The surface this nanobody covered, on the small subunit of an NAD(P)H nitrite reductase from an unclassified Rhodococcus, was built from short strands, the loops beside them and a little helix. It offered exposed backbone for hydrogen bonding, along with aromatic and aliphatic side chains.

The target sequence was: MSVIDVRIAKLASERLEWTSVCSLSHLITGRGVAVLRSGEQGALFGLVDGTLRAVSNFDLYGCAAVISRGLVGDRKGEPIVLSPFLKQAFSLIDGRALDDESVSLPVYEVYVWAGVVQVRSTGCVVETAS

The starting nanobody was: QVQLVESGGGLVQAGGSLRLSCAASGRTFSINEMGWFRQAPGKERDIVAAIRWGDGSTYYADSVKGRFTISRDNAKNTVYLQMNSLKPEDTAVYYCNALWRPGGGISSYASWGQGTQVTVSS

Folding the sequences together gives this model.
């Protein structure tokens, strides 16, 4: 295994690892929290129905990491966040931009243990060597 | 949607004991963890104890280790917090919490109870 192969495997493994990002009690319903994970910034939300969702904090339209500051709402019952810059709506379920099929935010898995919120990248697309 | 009802709080003298109960109802089949938090006046809500549904692993805050015991009754979807050797600093509103993930989903869900007051007098 080359030095480059070892580095690639380590980075892929780090994507699939759970990262502790905040206390559950610090989430305020309807407000986003910016979180950092392996050099990536996420936006974590606690919703009114108890759902915990996390997406990328980076708004491609505004070229800035601001999604956690967006306005939480719904569109026909689907939870969304409106980016603060251009009022683009992104689904908090799958990350898609509701008005532009070609754009989506990465979505993170959310797990909680003993009052600590943890996130990781969804692992179904990227696997280590099989 | 999971609804939680706490009971068992009250007034007790220092050194005494109380047992809290939290019954879960609704969509309980996906519960991964239940636990207890507490919030004293002017303080943040802090974790007290938790129990994982899969393997029964427990967690205790350092301030309660050896005095509090969390347990569960899976048939009733209920958790208990046995609180022994109570101190005035244990005075707080105690909240039950349940965490659940519907099958295969990447979302986590958190449900909170309304809280039950525990007051420990000296």
């Amino acid at each position: 295994m080359s030095v480059i192969d070892v580095r690639i495997a380590k980075l892929a493994s780090e994507r699939l690892e759970w990262t502790s990002v905040c206390s559950l009690s610090h989430l305020i319903t309807g407000r986003g929290v910016a979180v950092l994970r392996s050099g990536e910034q996420g936006a974590l939300f606690g919703l009114v129905d108890g759902t915990l969702r996390a997406v990328s904090n980076f708004d491609l339209y505004g070229c800035a990491a601001v999604i956690s500051r967006g306005l939480v709402g719904d569109r026909k019952g689907e939870p969304i966040v409106l980016s603060p810059f251009l009022k683009q709506a992104f689904s908090l379920i799958d990350g898609r931009a509701l008005d532009d099929e070609s754009v989506s935010l990465p979505v993170y898995e959310v797990y909680v243990w003993a009052g600590v919120v943890q996130v990781r990248s969804t692992g179904c697309v990227v696997e280590t060597a099989s | 949607q999971v609804q939680l009802v706490e009971s068992g709080g009250g007034l007790v003298q220092a050194g005494g004991s109380l047992r809290l109960s939290c019954a879960a109802s609704g969509r309980t089949f996906s519960i991964n963890e239940m636990g207890w938090f507490r919030q004293a006046p002017g303080k943040e809500r802090d974790i007290v104890a938790a129990i994982r549904w899969g393997d029964g692993s427990t967690y205790y805050a350092d301030s309660v280790k050896g005095r509090f015991t969390i347990s569960r009754d899976n048939a009733k979807n209920t958790v208990y917090l046995q609180m022994n050797s109570l101190k005035p600093e244990d005075t707080a509103v105690y909240y039950c919490n349940a965490l659940w993930r519907p099958g295969g989903g990447i979302s986590s869900y958190a449900s909170w109870g309304q809280g039950t007051q525990v007051t420990v007098s000296s």

Residues are numbered sequentially along each chain, without an antibody numbering scheme. At the start, the binder's CDR3 ran along target residues G50 to R53 and reached V110 and V112. CDR1 and CDR2 met target Y111, W113 and A114, while the framework leaned on the target helix at L24 to H26. Every structure and every shift in binding here came from computation, and none was measured. Each variant was compared with its template, the best design up to that point.

## Position 57

The change S57→K, in CDR2, improved predicted binding. The serine had only grazed target W113, whereas the lysine lay against it. Lysine carries its charge at the end of a long hydrocarbon stem, which probably gave it the reach to cover part of the indole ring. This variant became the template.

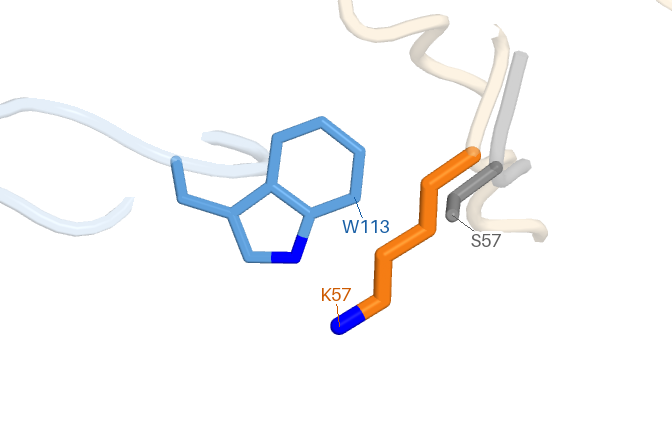
S57→K is shown beside target W113, with the old side chain gray, the new one orange and the target blue. In every panel, a dashed line is a polar contact in that particular model; only those that persist from model to model count as bonds in the text.

## Positions 107 and 108

A variant with S107→A and S108→H in CDR3 scored below the template and was dropped. The alanine still touched target R53. The histidine kept the hydrogen bonds to the backbone of target L52 and V110, but its packing moved from those residues to Y111. Nearby, binder I106 lost target V107 and T122, while binder Y109 gained target D49. The loop may have fitted less well, though neither change was tested alone.

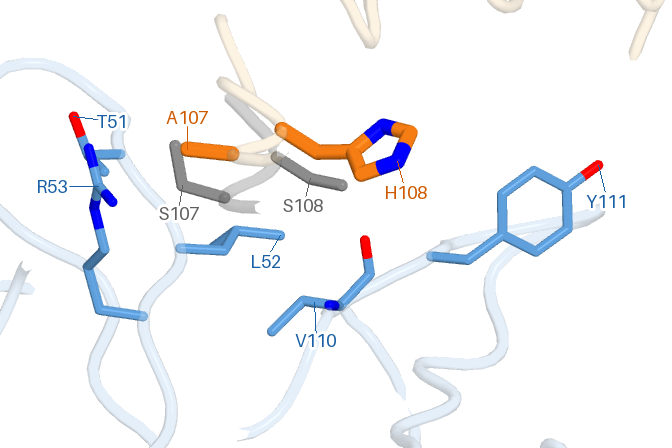
S107→A and S108→H are shown with target T51, L52, R53, V110 and Y111.

## Position 99

With L99→I in CDR3, predicted binding was stronger, and the change was kept. Leucine had touched target L24 and V112, and isoleucine retained only V112. Binder I106 and S108 also lost some packing. Isoleucine branches closer to the backbone and favors extended conformations, which might have suited the base of this loop, but the contacts did not explain the gain.

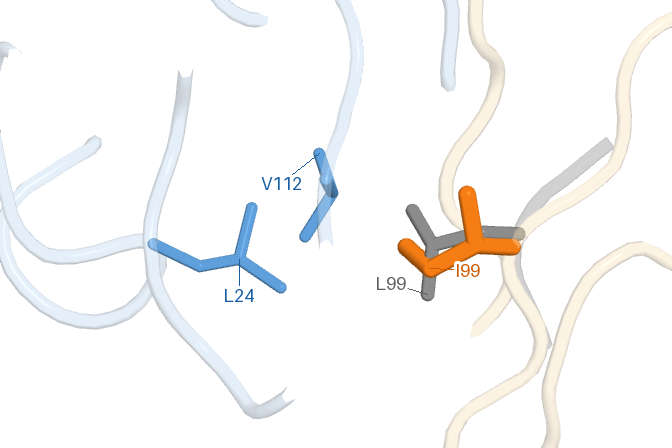
L99→I is shown with target L24 and V112.

## Position 52

R52→K, in CDR2, left predicted binding essentially unchanged. Both side chains rested against target W113, so either long, positively charged residue seemed able to serve here. The template kept its arginine.

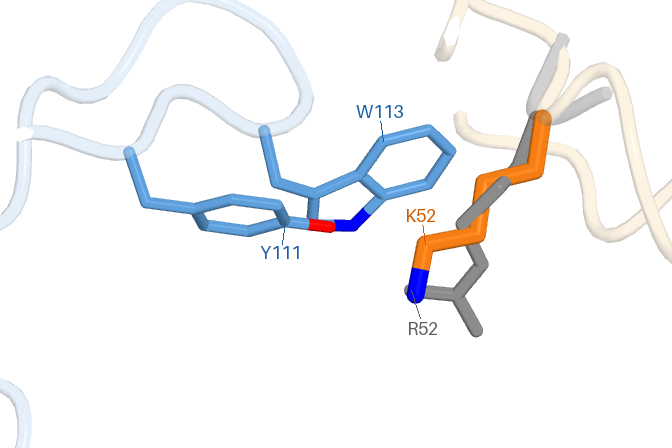
R52→K is shown with target Y111 and W113.

## Glutamine at 108

The S108→Q variant scored about level with the template and was not taken forward. Its main chain still bonded to target L52. The longer side chain traded a hydrogen bond to the backbone of target V110 for one to V112, and leaned on Y111 instead of V110. It looked like an even exchange.

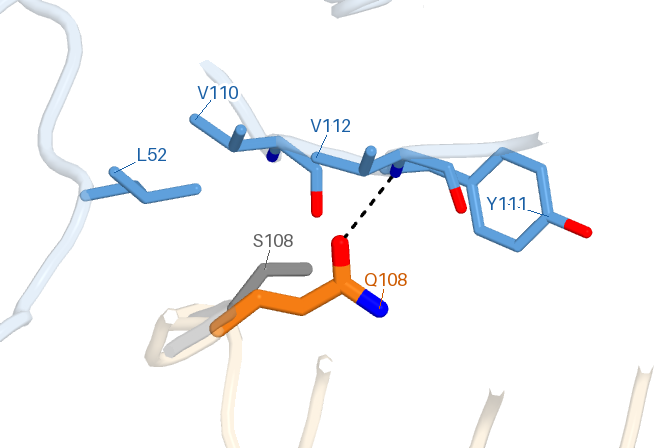
S108→Q is shown with target L52, V110, Y111 and V112.

## Tyrosine at 108

S108→Y made no real difference to predicted binding. Tyrosine preserved the main-chain bond to target L52 and lay against V110 and Y111, but gave up serine's hydrogen bond to the V110 backbone. Binder R45 also settled against target S25. The added packing may simply have offset the lost bond, and serine stayed in the template.

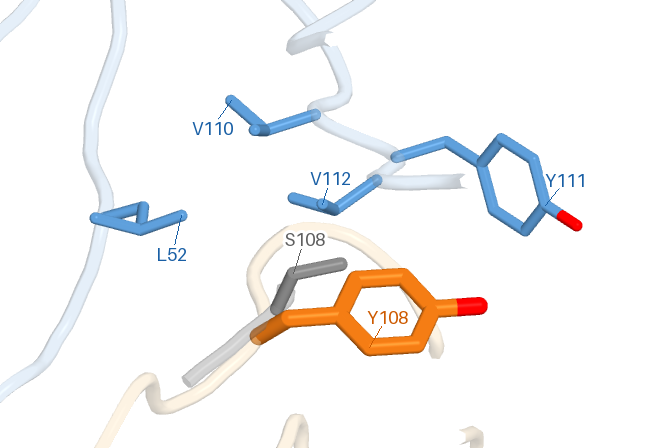
S108→Y is shown with target L52, V110, Y111 and V112.

## Positions 33 and 108

Together, E33→Q in CDR1 and S108→L in CDR3 gave stronger predicted binding. Like glutamate, glutamine touched target W113 and bonded to the A114 backbone, but it also bonded to the backbone of V112. An amide can both donate and accept hydrogen bonds, which plausibly suited this exposed main chain.

The leucine held the backbone link to target L52 and exchanged the V110 contacts for packing against Y111. Binder F37 and R45 gained contact with target S25, as did binder Y109 with target D49. Neither change could be credited separately, and both entered the template.

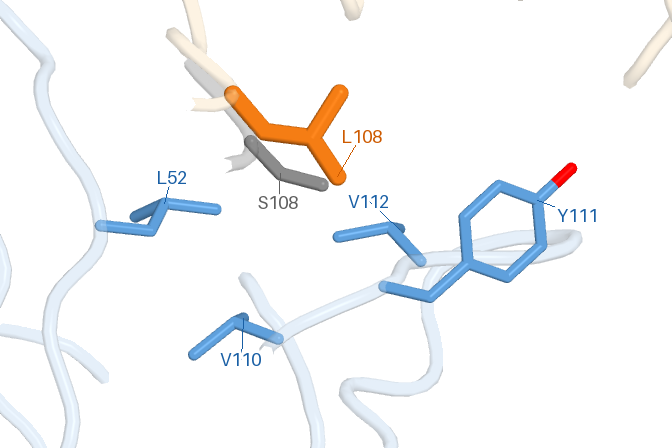
S108→L is shown with target L52, V110, Y111 and V112.

## Position 33

Q33→W reduced predicted binding sharply. Glutamine had bonded to the backbone of target V112 and A114 while touching W113. With tryptophan, the binder could not be placed reliably, so there were no new contacts to interpret. The bulky ring probably could neither fit that space nor replace the amide's bonds. Glutamine was retained.

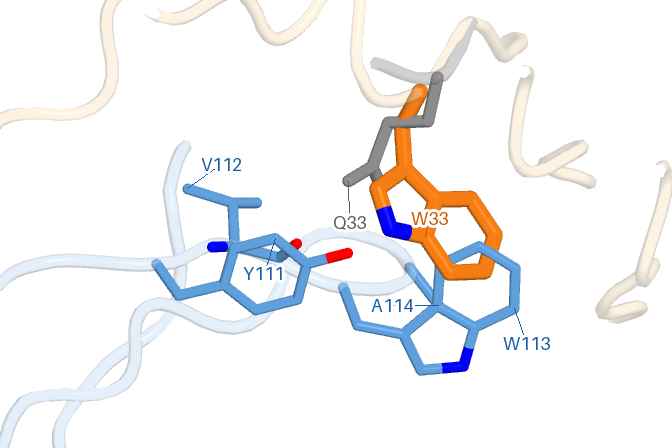
Q33→W is laid onto the earlier design's pose, beside target Y111, V112, W113 and A114.

## Position 110

After A110→E in CDR3, predicted binding was weaker. Alanine had nestled against target L24 and L52. Glutamate kept L24 and the backbone bond to target G50, and now pressed against G50 too, but it lost L52. Binder Y109 also lost target D49. A carboxylate was probably a poor match for a site lined by leucines, and the template kept alanine.

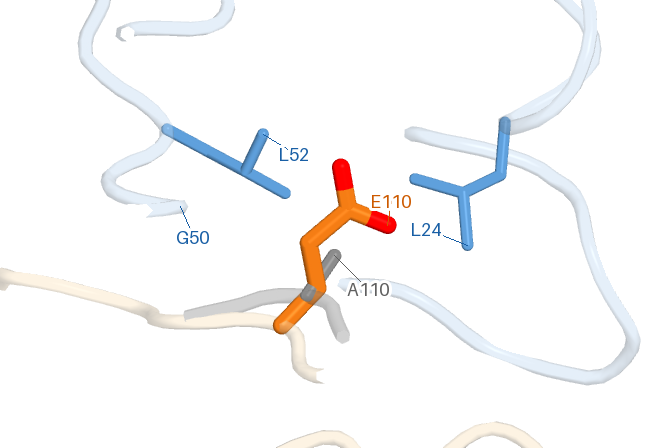
A110→E is shown with target L24, G50 and L52.

## Positions 32 and 109

The variant combining N32→D in CDR1 with Y109→N in CDR3 scored above the template and replaced it. Where N32 had hardly reached the target, aspartate touched and hydrogen-bonded to Y111, whose hydroxyl is a natural partner for a carboxylate. At 109, asparagine stayed against target G50 and T51, and replaced tyrosine's packing against D49 with hydrogen bonds to the D49 backbone and to T51. Elsewhere, binder L108 gained target V112, while binder F37 lost target S25 and binder S107 lost its bond to target R53. Either change could have supplied the gain.

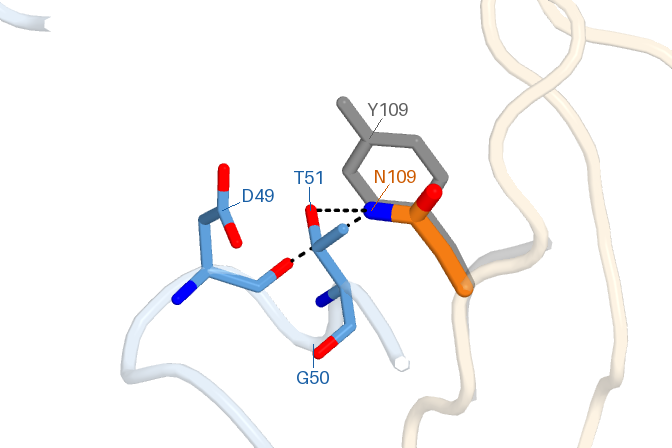
Y109→N is shown with target D49, G50 and T51.

## Positions 32 and 51

Pairing the reversal D32→N with I51→R in CDR2 reduced predicted binding, so neither was kept. Position 32 lost its hydrogen bond and packing with target Y111, and binder L108 lost target V112. Arginine at 51, like isoleucine, scarcely met target W113. New contacts elsewhere with target S25, H26 and R53 apparently did not compensate.

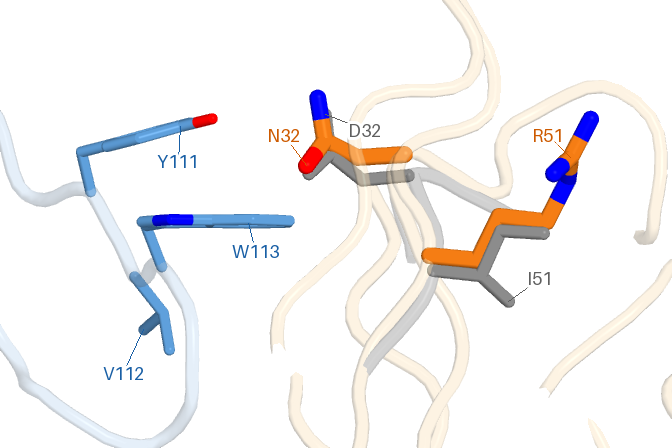
D32→N and I51→R are shown with target Y111, V112 and W113.

## Position 32

On its own, D32→N scored below the template. The hold on target Y111 was lost again, although binder F37 regained target S25. This variant isolated the value of the aspartate, which stayed. Since the two side chains are nearly the same size, the likely difference was that the charged one accepted a hydrogen bond more readily.

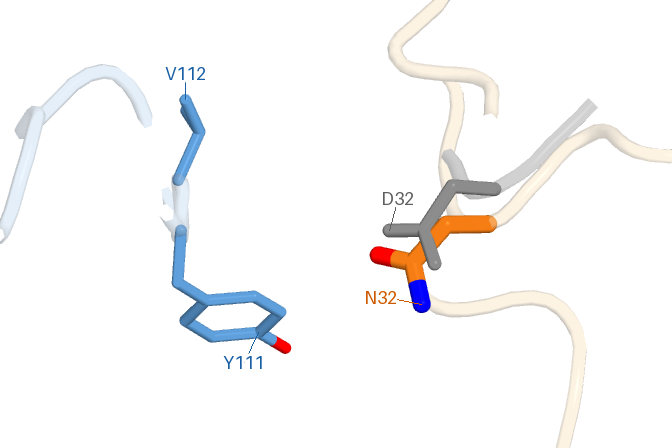
D32→N is shown with target Y111 and V112.

## Positions 51 and 109

With I51→R and N109→I, predicted binding was about the same, and the template stood. Position 51 remained at the fringe of target W113. Isoleucine at 109 still lay against target G50 and T51, but without asparagine's hydrogen bonds. The binder gained contacts with target S25, H26 and R53, while its L108 lost target V112. Either the bonds at 109 mattered little, or the other shifts made up for them.

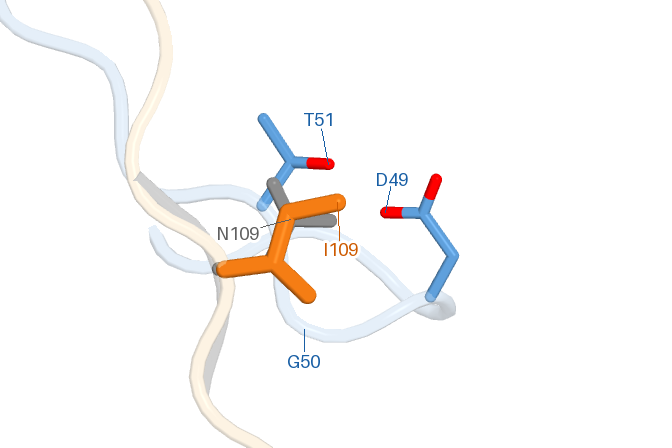
N109→I is shown with target D49, G50 and T51.

## Positions 59 and 108

Y59→E in CDR2 and L108→E in CDR3 made predicted binding weaker, and both were discarded. E59 still touched target W113 and A114, though without an aromatic ring. E108 kept target L52 and Y111 but lost V112. Binder D32 and R52 also lost their hydrogen bonds to target Y111. Added negative charge beside these largely nonpolar residues may have unsettled the patch, but the share of each change was unknown.

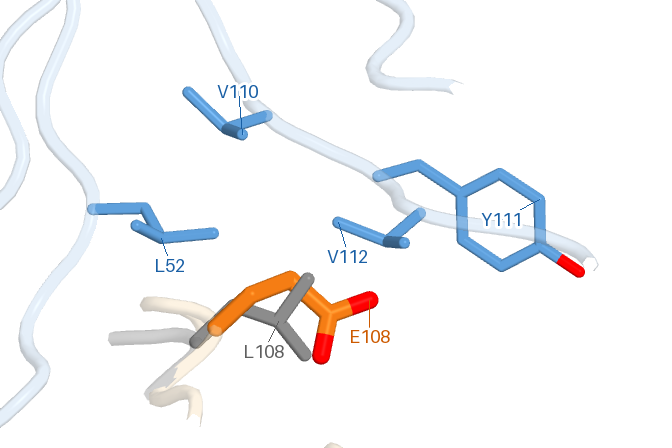
L108→E is shown with target L52, V110, Y111 and V112.

## Positions 99 and 108

The CDR3 variant carrying I99→E and L108→P scored far below the template and was set aside. Glutamate remained against target V112, placing a charge on a hydrophobic side chain. Proline kept a backbone bond to target L52, but its packing shifted from Y111 and V112 to L52 and V110. Binder S107 gained contacts with target L52 and R53, while binder D32 no longer rested against target Y111. Burying a charge, constraining the loop or both could have caused the fall.

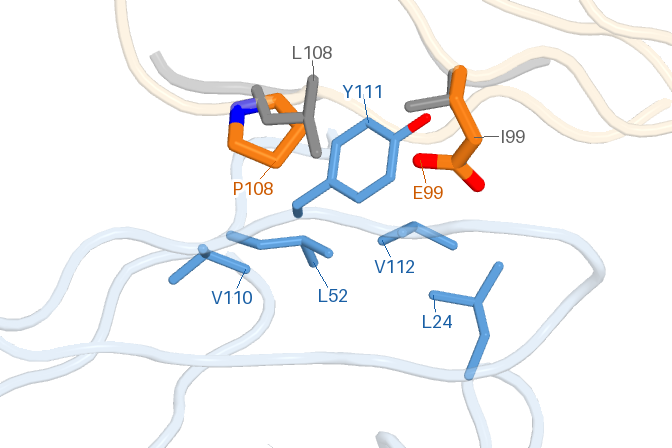
I99→E and L108→P are shown with target L24, L52, V110, Y111 and V112.

## What the predictions favored

The best design overall was the template established by N32→D and Y109→N, which also carried E33→Q, S57→K, L99→I and S108→L. Its predicted binding was far stronger than that of the starting nanobody, and its interface was modelled with confidence.

Its sequence was: QVQLVESGGGLVQAGGSLRLSCAASGRTFSIDQMGWFRQAPGKERDIVAAIRWGDGKTYYADSVKGRFTISRDNAKNTVYLQMNSLKPEDTAVYYCNAIWRPGGGISLNASWGQGTQVTVSS

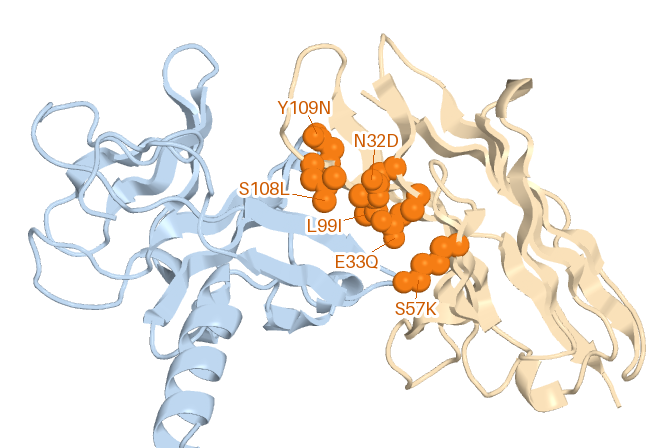
The final complex is shown with the target pale blue, the binder pale orange and the side chains that differ from the start as orange spheres.

The predictions favored a binder that gripped target Y111 to A114. That meant aspartate at binder position 32 to bond with Y111, glutamine at 33 to meet the backbone, and long or aromatic side chains at 52, 57 and 59 around W113. In CDR3, they favored isoleucine at 99, a small nonpolar residue at 110, and backbone pairing from 108 and 110 to target L52 and G50. Positions 108 and 109 appeared more tolerant, with leucine and asparagine each adopted only as part of a pair.

The predictions argued against a bulky ring at 33, a neutral amide at 32 and glutamate at 110. Less certainly, because they came in paired changes, they also disfavored glutamate at 59, 99 or 108, and proline or histidine at 108. Negative charge seemed to help where it found a hydrogen-bonding partner, and to cost where it faced nonpolar surface.